User: What surface of VP5 does this antibody Fv cover at the start?
Target: MKIYTIYDRKGEIMAPPFPAVNNALAIRQFQFLCTRPGSVEQPNTLHDCPEDFALYYIGEFDDKTMKYTENYPATLLSSALDYVSVKE
Starting design: VH: EVQLVESGGGLVKPGGSLKLSCAASGFTISSYRMSWVRQTPEKRLEWVAMITPVRGNTYYPDSVKGRFTISRDNAKNTLYLQMSSLRSEDTAMYYCARHLSDQGFDYWGQGTLVTVSA VL: DIQMTQSPASQSASLGESVTITCLASQTILFLLAWYQQKPGKSPQLLIYAAQKLADGVPSRFSGSGSGTKFSFKISSLQAEDFVSYYCQQYDGLPLTFGGGTKLEIK

The two are predicted to dock like this:
Amino acid sequence: MKIYTIYDRKGEIMAPPFPAVNNALAIRQFQFLCTRPGSVEQPNTLHDCPEDFALYYIGEFDDKTMKYTENYPATLLSSALDYVSVKE
Amino acid sequence: EVQLVESGGGLVKPGGSLKLSCAASGFTISSYRMSWVRQTPEKRLEWVAMITPVRGNTYYPDSVKGRFTISRDNAKNTLYLQMSSLRSEDTAMYYCARHLSDQGFDYWGQGTLVTVSA
Amino acid sequence: DIQMTQSPASQSASLGESVTITCLASQTILFLLAWYQQKPGKSPQLLIYAAQKLADGVPSRFSGSGSGTKFSFKISSLQAEDFVSYYCQQYDGLPLTFGGGTKLEIK
Repeated sequence: MKIYTIYDRKGEIMAPPFPAVNNALAIRQFQFLCTRPGSVEQPNTLHDCPEDFALYYIGEFDDKTMKYTENYPATLLSSALDYVSVKE
Repeated sequence: EVQLVESGGGLVKPGGSLKLSCAASGFTISSYRMSWVRQTPEKRLEWVAMITPVRGNTYYPDSVKGRFTISRDNAKNTLYLQMSSLRSEDTAMYYCARHLSDQGFDYWGQGTLVTVSA
Repeated sequence: DIQMTQSPASQSASLGESVTITCLASQTILFLLAWYQQKPGKSPQLLIYAAQKLADGVPSRFSGSGSGTKFSFKISSLQAEDFVSYYCQQYDGLPLTFGGGTKLEIK
């Protein structure tokens, strides 16, 4: 299974890695996270600060052998800039 | 084959306006990040505008924000740069460039020269 | 803004030698750096992306390395056509920014 992360360039930190079946599903999940509006109680920084976040493919895990194969340099799949609606 | 062909450059006085065009072929312009990049007489490269794939969000550096507008016509497969309130420091060769998310600018046009002079 | 400091501004070398050009970023850009070649009177052409990956059709005498803030670009076994200008560019954050360029001259 393929392994992905969301990198926060301002915080210089990645989200915990997460699996997806393929790039298209990882992108769909990322797009969903970027397009959800936040609330006063729970801000959504992916939506509010889209220039800071991007989705990467970082490797592949074989669940039959427990072997991890790194993808380095990681593949930049998309930026939150691609999905957040333009404000006036 | 991918091609980008800029046009619309010329001589303009300070405070004037000019609209640049970039005809794209060999790919669908709305599927890629597209940018305008300029090269000054001192040979410095400066990014001046970007439009995102599909949704068409636009971004600019502070040096041109409010004066330049990037746009595209998907039916004509053409990118535009509307420039207004031009200054002498805007004198440059203007390139249309395609950008993939995991790469830099992989295709550039030949450029169109803009000269801002009294 | 992310400033890219490229050095040297000019470099002399002979055919068959190797040269190294450096770019420093004012903050980490991971590996989101490209190198371009620009021949006189022509537009820039992508040589290297992701700090170390060669673009299609680029000869293997070109190489890149680095991550974070310090990046190197190397040309091994210089050919006559290599004595032109080179630029680095970060594509991690907006505004997208370029190094100041390096003109490579034949000795």

Reply: The heavy chain (HC) covers a strand and the short helix holding the target's Leu81, Asp82 and Tyr83. The light chain (LC) lies across Tyr7, Arg9, Tyr56 and the loop around Pro73, and both chains reach Leu76. Numbering is sequential along each chain, and residues without an HC or LC label belong to the target. All structures and binding outcomes here are computed predictions, not measurements.

User: What does aspartate in place of LC Leu94 do?

Reply: Computed binding goes down. This CDR-L3 leucine rests against Leu81, whereas aspartate finds no lasting partner. A short, charged side chain is probably a poor match for that hydrophobic neighbor.

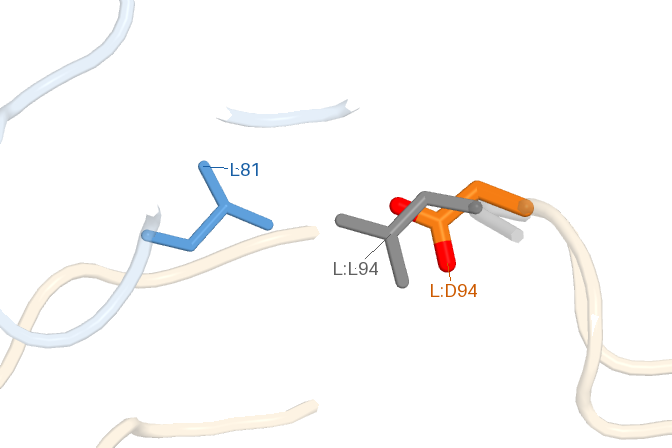
Aspartate in place of LC Leu94 near Leu81, with the old side chain gray, the new one orange and target residues blue. Throughout, dashed lines are the polar contacts of just the one model drawn; only those that persist from model to model count as bonds in the text.

User: And isoleucine in place of HC Pro53, with tyrosine in place of LC Phe31?

Reply: The pair is predicted to bind worse. In CDR-L1, phenylalanine nestles among Tyr56, Tyr72, Pro73 and Ala74. Tyrosine hydrogen-bonds to the Ala74 backbone but leaves both target tyrosines. In CDR-H2, isoleucine loses proline's faint contact with Asp82, while HC Val54 gains one with Tyr83. The lost aromatic packing may matter, but neither mutation is isolated.

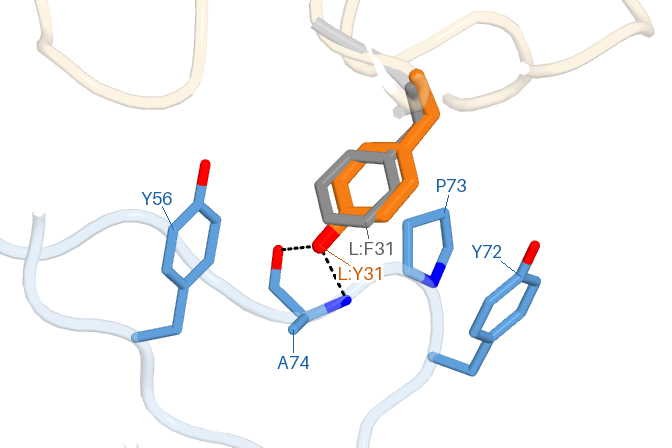
Tyrosine in place of LC Phe31, with Tyr56, Tyr72, Pro73 and Ala74.

User: What about phenylalanine in place of LC Leu30 and arginine in place of LC Lys53?

Reply: Predicted binding is sharply reduced. The leucine sits against Tyr7, and the CDR-L2 lysine against Pro73. Both replacements are bulkier, so crowding is possible, but the variant has no reliable placement from which to read contacts.

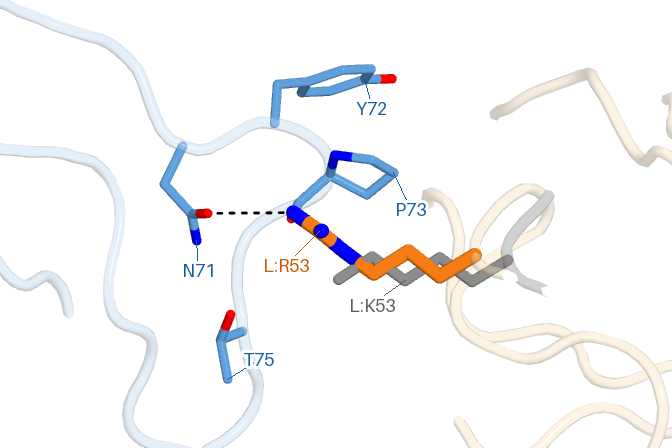
Arginine in place of LC Lys53, with Asn71, Tyr72, Pro73 and Thr75.

User: How does glutamate in place of HC Asp102 fare alongside leucine in place of LC Phe31?

Reply: Computed binding goes down steeply, and the complex's arrangement becomes uncertain. The CDR-H3 aspartate lies against Thr75 and Leu76. Glutamate lengthens that side chain, while leucine removes the ring beside Tyr56 and Tyr72. Either could spoil the fit.

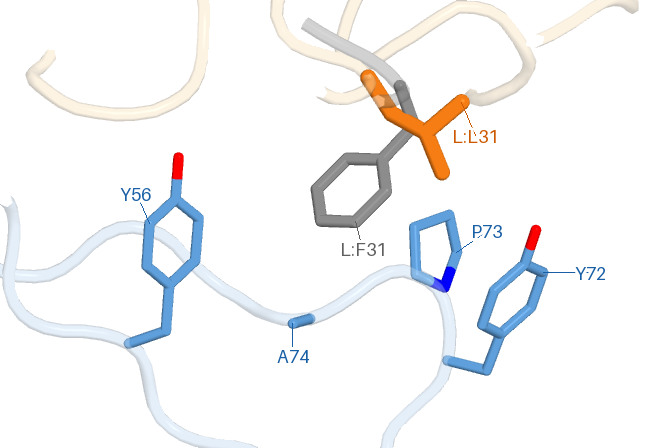
Leucine in place of LC Phe31, with Tyr56, Tyr72, Pro73 and Ala74.

User: What happens with asparagine in place of LC Lys53?

Reply: This mutation is computed to be unfavorable. Lysine lies along Pro73, which asparagine only grazes, suggesting that the longer carbon chain provides useful packing.

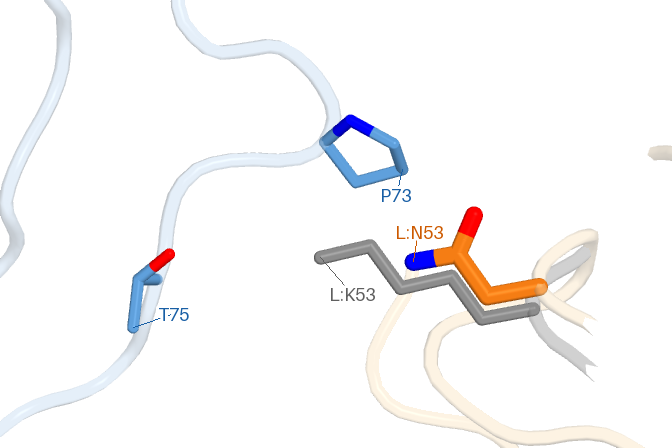
Asparagine in place of LC Lys53, with Pro73 and Thr75.

User: What about lysine in place of HC Arg33 and asparagine in place of LC Leu32?

Reply: Predicted binding is improved, and both carry forward into the running best. Lysine keeps the CDR-H1 salt bridge to Asp82. Asparagine trades leucine's packing on Tyr56 and Leu76 for a hydrogen bond to Tyr56. HC Asp102 now touches Ser78 and bonds to the Ser79 backbone, although it nears the like charge of Asp82, and HC Ser101 stops packing against Leu76. The new hydrogen bonds may explain the gain, which belongs to the pair.

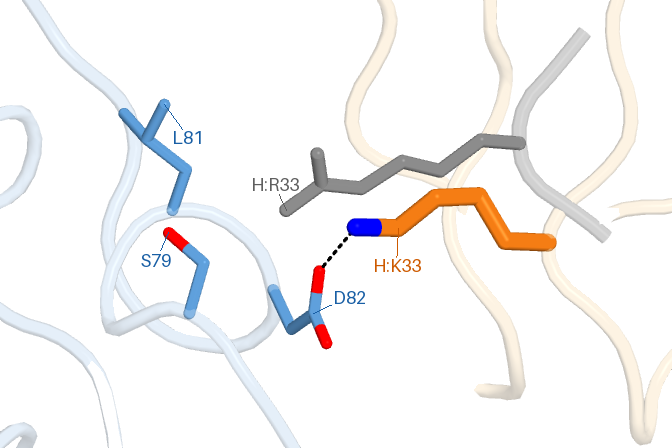
Lysine in place of HC Arg33, with Ser79, Leu81 and Asp82.

User: On that design, how do tryptophan in place of HC Asp102 and alanine in place of LC Leu30 fare?

Reply: The variant is predicted to bind far worse and has no dependable pose. Tryptophan puts a large ring system where aspartate fits against Leu76, Ser78 and Ser79, and alanine removes most of the side chain that meets Tyr7. Crowding and lost packing are both plausible.

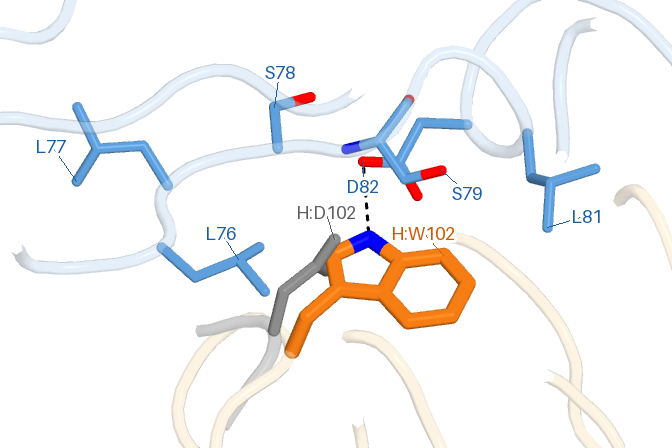
Tryptophan in place of HC Asp102, with Leu76, Leu77, Ser78, Ser79, Leu81 and Asp82.

User: And arginine in place of LC Gln52?

Reply: Computed binding goes down. Glutamine in CDR-L2 touches Pro73. Arginine keeps that contact and adds packing and a backbone hydrogen bond with Tyr72, so the contacts do not explain the decline.

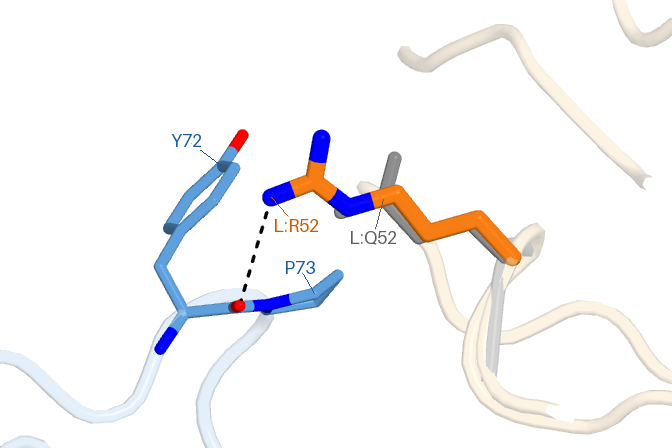
Arginine in place of LC Gln52, with Tyr72 and Pro73.

User: What does threonine in place of HC Lys33 do?

Reply: Predicted binding is reduced. Threonine is short and neutral, and the salt bridge to Asp82 disappears. CDR-H3 also loosens: HC Ser101 loses its bond to the Leu76 backbone, and HC Asp102 leaves Ser78. A long, positive side chain appears important here, whether lysine or arginine.

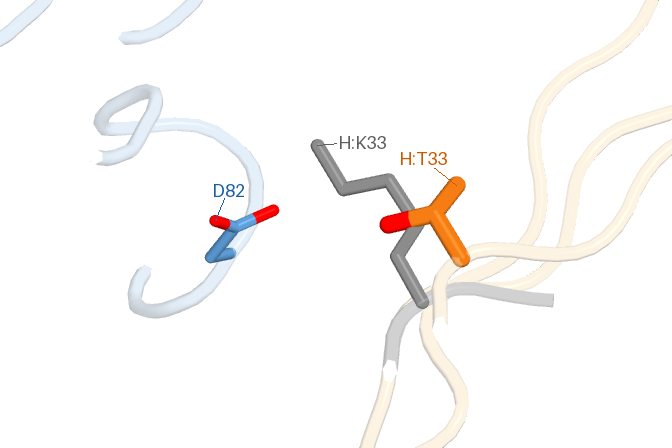
Threonine in place of HC Lys33, with Asp82.

User: How about threonine in place of HC Asp102, with aspartate in place of LC Leu94?

Reply: The combination is computed to be strongly unfavorable. Threonine keeps Leu76 but loses Ser78 and the Ser79 bond, while the new aspartate hardly reaches Leu81. Hydrogen bonds from HC Asn57 to Leu81 and HC Ser101 to Leu76 also vanish. The LC mutation was unfavorable alone earlier, so threonine's share is unclear, but removing the like charge near Asp82 does not rescue the pair.

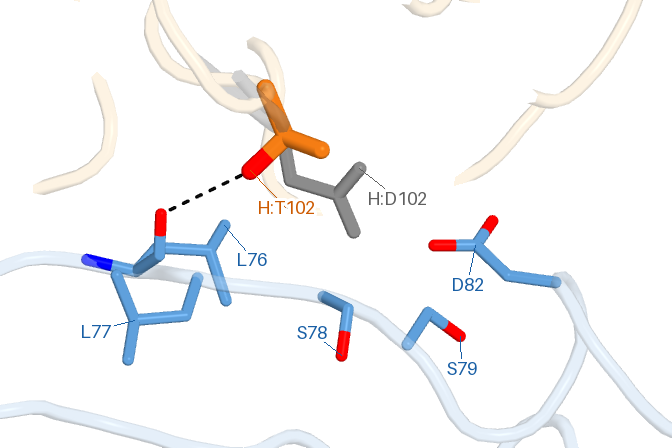
Threonine in place of HC Asp102, with Leu76, Leu77, Ser78, Ser79 and Asp82.

User: What about valine in place of HC Arg55 and histidine in place of LC Phe31?

Reply: Predicted binding is essentially unchanged, and neither is kept. Valine gives up the CDR-H2 arginine's packing and backbone hydrogen bond with Tyr83, merely brushing Asp82. Histidine leaves Tyr56 and Ala74 but still packs against Tyr72 and Pro73, adding a hydrogen bond to Tyr72. HC Ser101 loses its Leu76 bond, and LC Ala50 leaves Pro73. Perhaps those contacts are dispensable, or histidine's bond compensates.

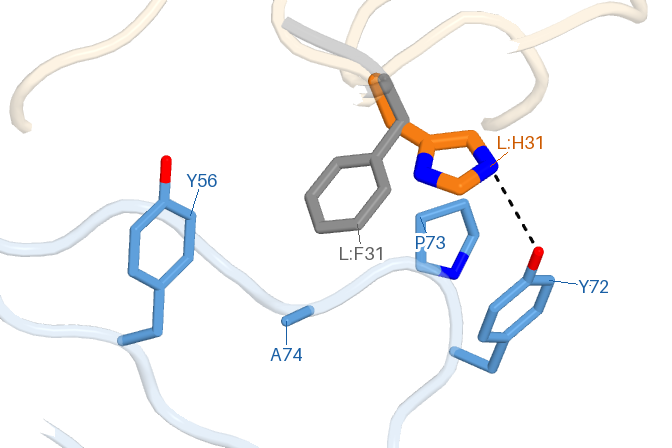
Histidine in place of LC Phe31, with Tyr56, Tyr72, Pro73 and Ala74.

User: And phenylalanine in place of HC Tyr59, with tryptophan in place of LC Tyr91?

Reply: This design is predicted to bind worse. Phenylalanine in CDR-H2 still touches Leu81, but lacks the hydroxyl that bonds to the Leu81 and Val84 backbones. Tryptophan in CDR-L3 loses tyrosine's contact with Leu76, and CDR-H3 sheds contacts with Leu76, Ser78 and Ser79. Either mutation could be responsible.

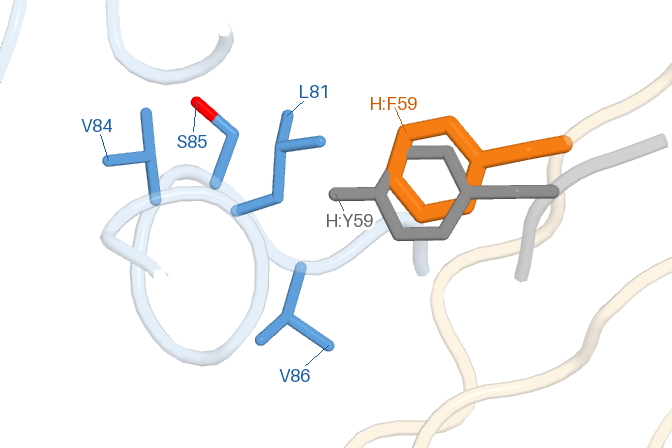
Phenylalanine in place of HC Tyr59, with Leu81, Val84, Ser85 and Val86.

User: What follows from tyrosine in place of HC Asp102 and glutamine in place of LC Lys53?

Reply: Computed binding goes down. Tyrosine spreads across Leu76, Leu77, Ser78 and Asp82 and hydrogen-bonds to Asp82. However, the Ser79 bond, the HC Lys33 salt bridge and the bond from HC Ser101 to Leu76 all disappear. Glutamine still touches Pro73 but loses the backbone bond that lysine makes there in the running best. Tyrosine may compete with HC Lys33 for Asp82, though the trial cannot separate the mutations.

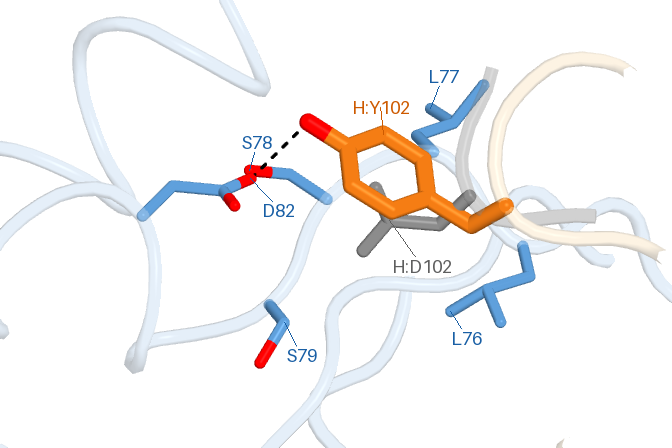
Tyrosine in place of HC Asp102, with Leu76, Leu77, Ser78, Ser79 and Asp82.

User: What about tyrosine in place of HC Ser101?

Reply: Computed binding goes up, and this becomes the running best. Serine in CDR-H3 bonds to the Leu76 and Leu77 backbones. Tyrosine instead packs against Leu77 and reaches Asn23 and Ile27 on a helix, hydrogen-bonding to Asn23. HC Asp102 and HC Gln103 take over bonding to the Leu76 backbone, although LC Leu94 leaves Leu81. The gain probably comes from covering more hydrophobic surface while keeping the strand engaged.

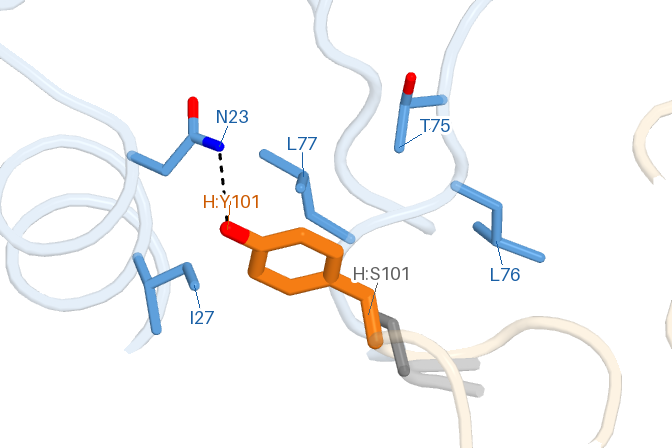
Tyrosine in place of HC Ser101, with Asn23, Ile27, Thr75, Leu76 and Leu77.

User: How do serine in place of HC Thr52 and tryptophan in place of LC Asp92 fare?

Reply: The pair is computed to be favorable and joins the running best. Serine in CDR-H2 stays against Asp82, bonding to its side chain where threonine bonded to its backbone. Tryptophan in CDR-L3 gives up a salt bridge to Arg9, but keeps the backbone hydrogen bond and packs against both Arg9 and Tyr7. HC Asp102 adds a bond to the Ser79 side chain. Broad aromatic packing may outweigh the charge pair, but the credit cannot be divided.

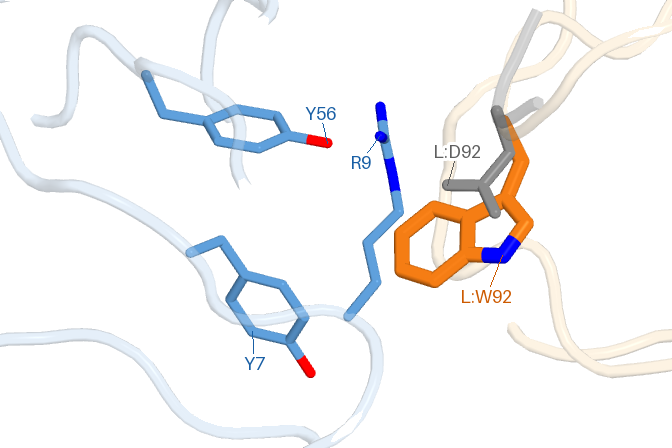
Tryptophan in place of LC Asp92, with Tyr7, Arg9 and Tyr56.

User: And tyrosine in place of HC Asn57, with aspartate in place of LC Phe31?

Reply: Predicted binding is greatly reduced. Tyrosine in CDR-H2 lies along Asp82 through Ser85 but forfeits asparagine's bond to the Leu81 backbone. Aspartate retains only Pro73 of phenylalanine's four partners. HC Pro53 gains contact with Asp82, while the newest bonds to Asp82 and Ser79 are lost. A charge probably suits the aromatic patch poorly, though both mutations may contribute.

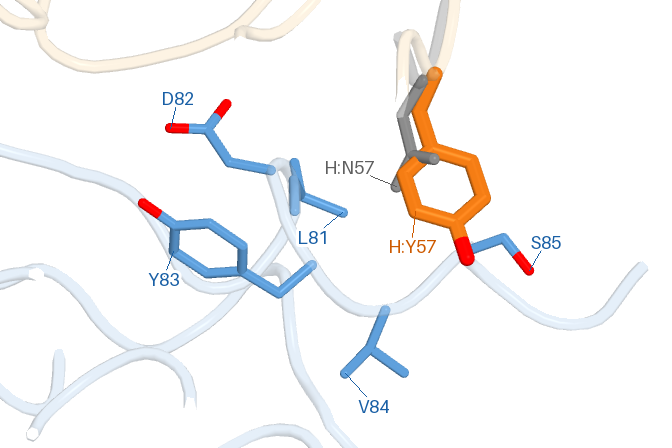
Tyrosine in place of HC Asn57, with Leu81, Asp82, Tyr83, Val84 and Ser85.

User: What about methionine in place of LC Leu30 and tyrosine in place of LC Asn32?

Reply: The variant is predicted to bind much worse, with no trustworthy arrangement on the target. Leucine packs against Tyr7, and asparagine bonds to Tyr56. A ring may be too large for asparagine's spot, or flexible methionine may fit poorly.

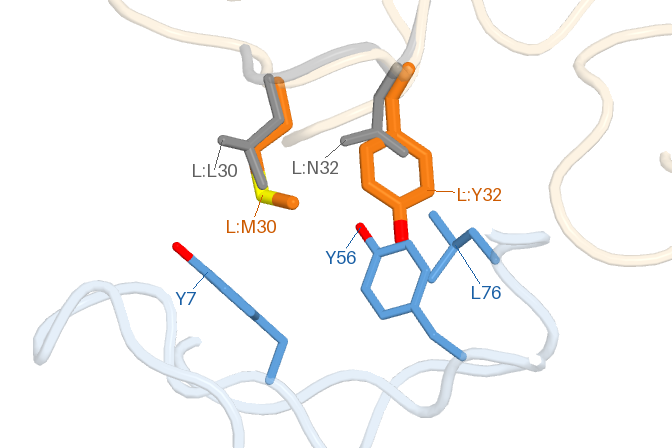
Tyrosine in place of LC Asn32 and methionine in place of LC Leu30, laid onto the earlier design's pose with Tyr7, Tyr56 and Leu76.

User: Which design is best overall?

Reply: The one combining HC Lys33, HC Ser52, HC Tyr101, LC Asn32 and LC Trp92. It is predicted to bind far better than the start, with a confidently modelled interface.
Final design: VH: EVQLVESGGGLVKPGGSLKLSCAASGFTISSYKMSWVRQTPEKRLEWVAMISPVRGNTYYPDSVKGRFTISRDNAKNTLYLQMSSLRSEDTAMYYCARHLYDQGFDYWGQGTLVTVSA VL: DIQMTQSPASQSASLGESVTITCLASQTILFNLAWYQQKPGKSPQLLIYAAQKLADGVPSRFSGSGSGTKFSFKISSLQAEDFVSYYCQQYWGLPLTFGGGTKLEIK

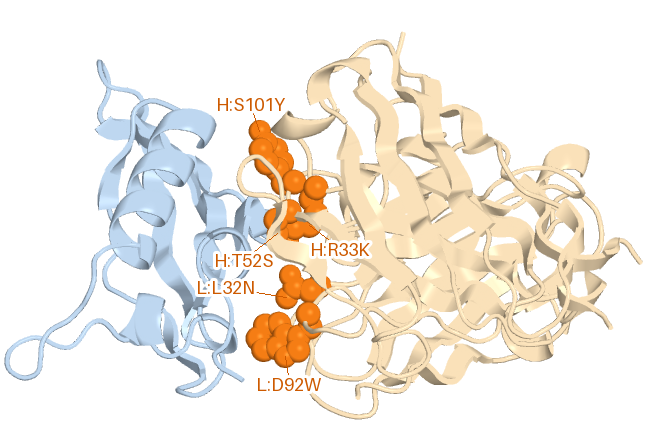
The whole final complex, with the target pale blue, the binder pale orange and side chains that differ from the start as orange spheres.

User: So what does this target want from a binder?

Reply: Around Asp82, the predictions favor a long positive side chain at HC 33 and a small hydroxyl at HC 52, with HC Asn57 and HC Tyr59 bonding to the Leu81 backbone. In CDR-H3, they favor tyrosine at HC 101 to reach Asn23 and Ile27, and aspartate at HC 102 along Leu76 to Ser79.

On the light chain, they favor LC Leu30 and LC Trp92 against Tyr7, a ring at LC 31 beside Tyr72, a small polar group at LC 32 for Tyr56, and the long LC Lys53 along Pro73. Several of these preferences rest on paired mutations.

They argue against threonine at HC 33, asparagine at LC 53, arginine at LC 52 and aspartate at LC 94. Every variant replacing HC Asp102 or LC Leu30 is also predicted to bind worse, though always with a second mutation. Extra contacts appear to offer little when they cost the salt bridge to Asp82 or the hydrogen bonds to the target's backbone.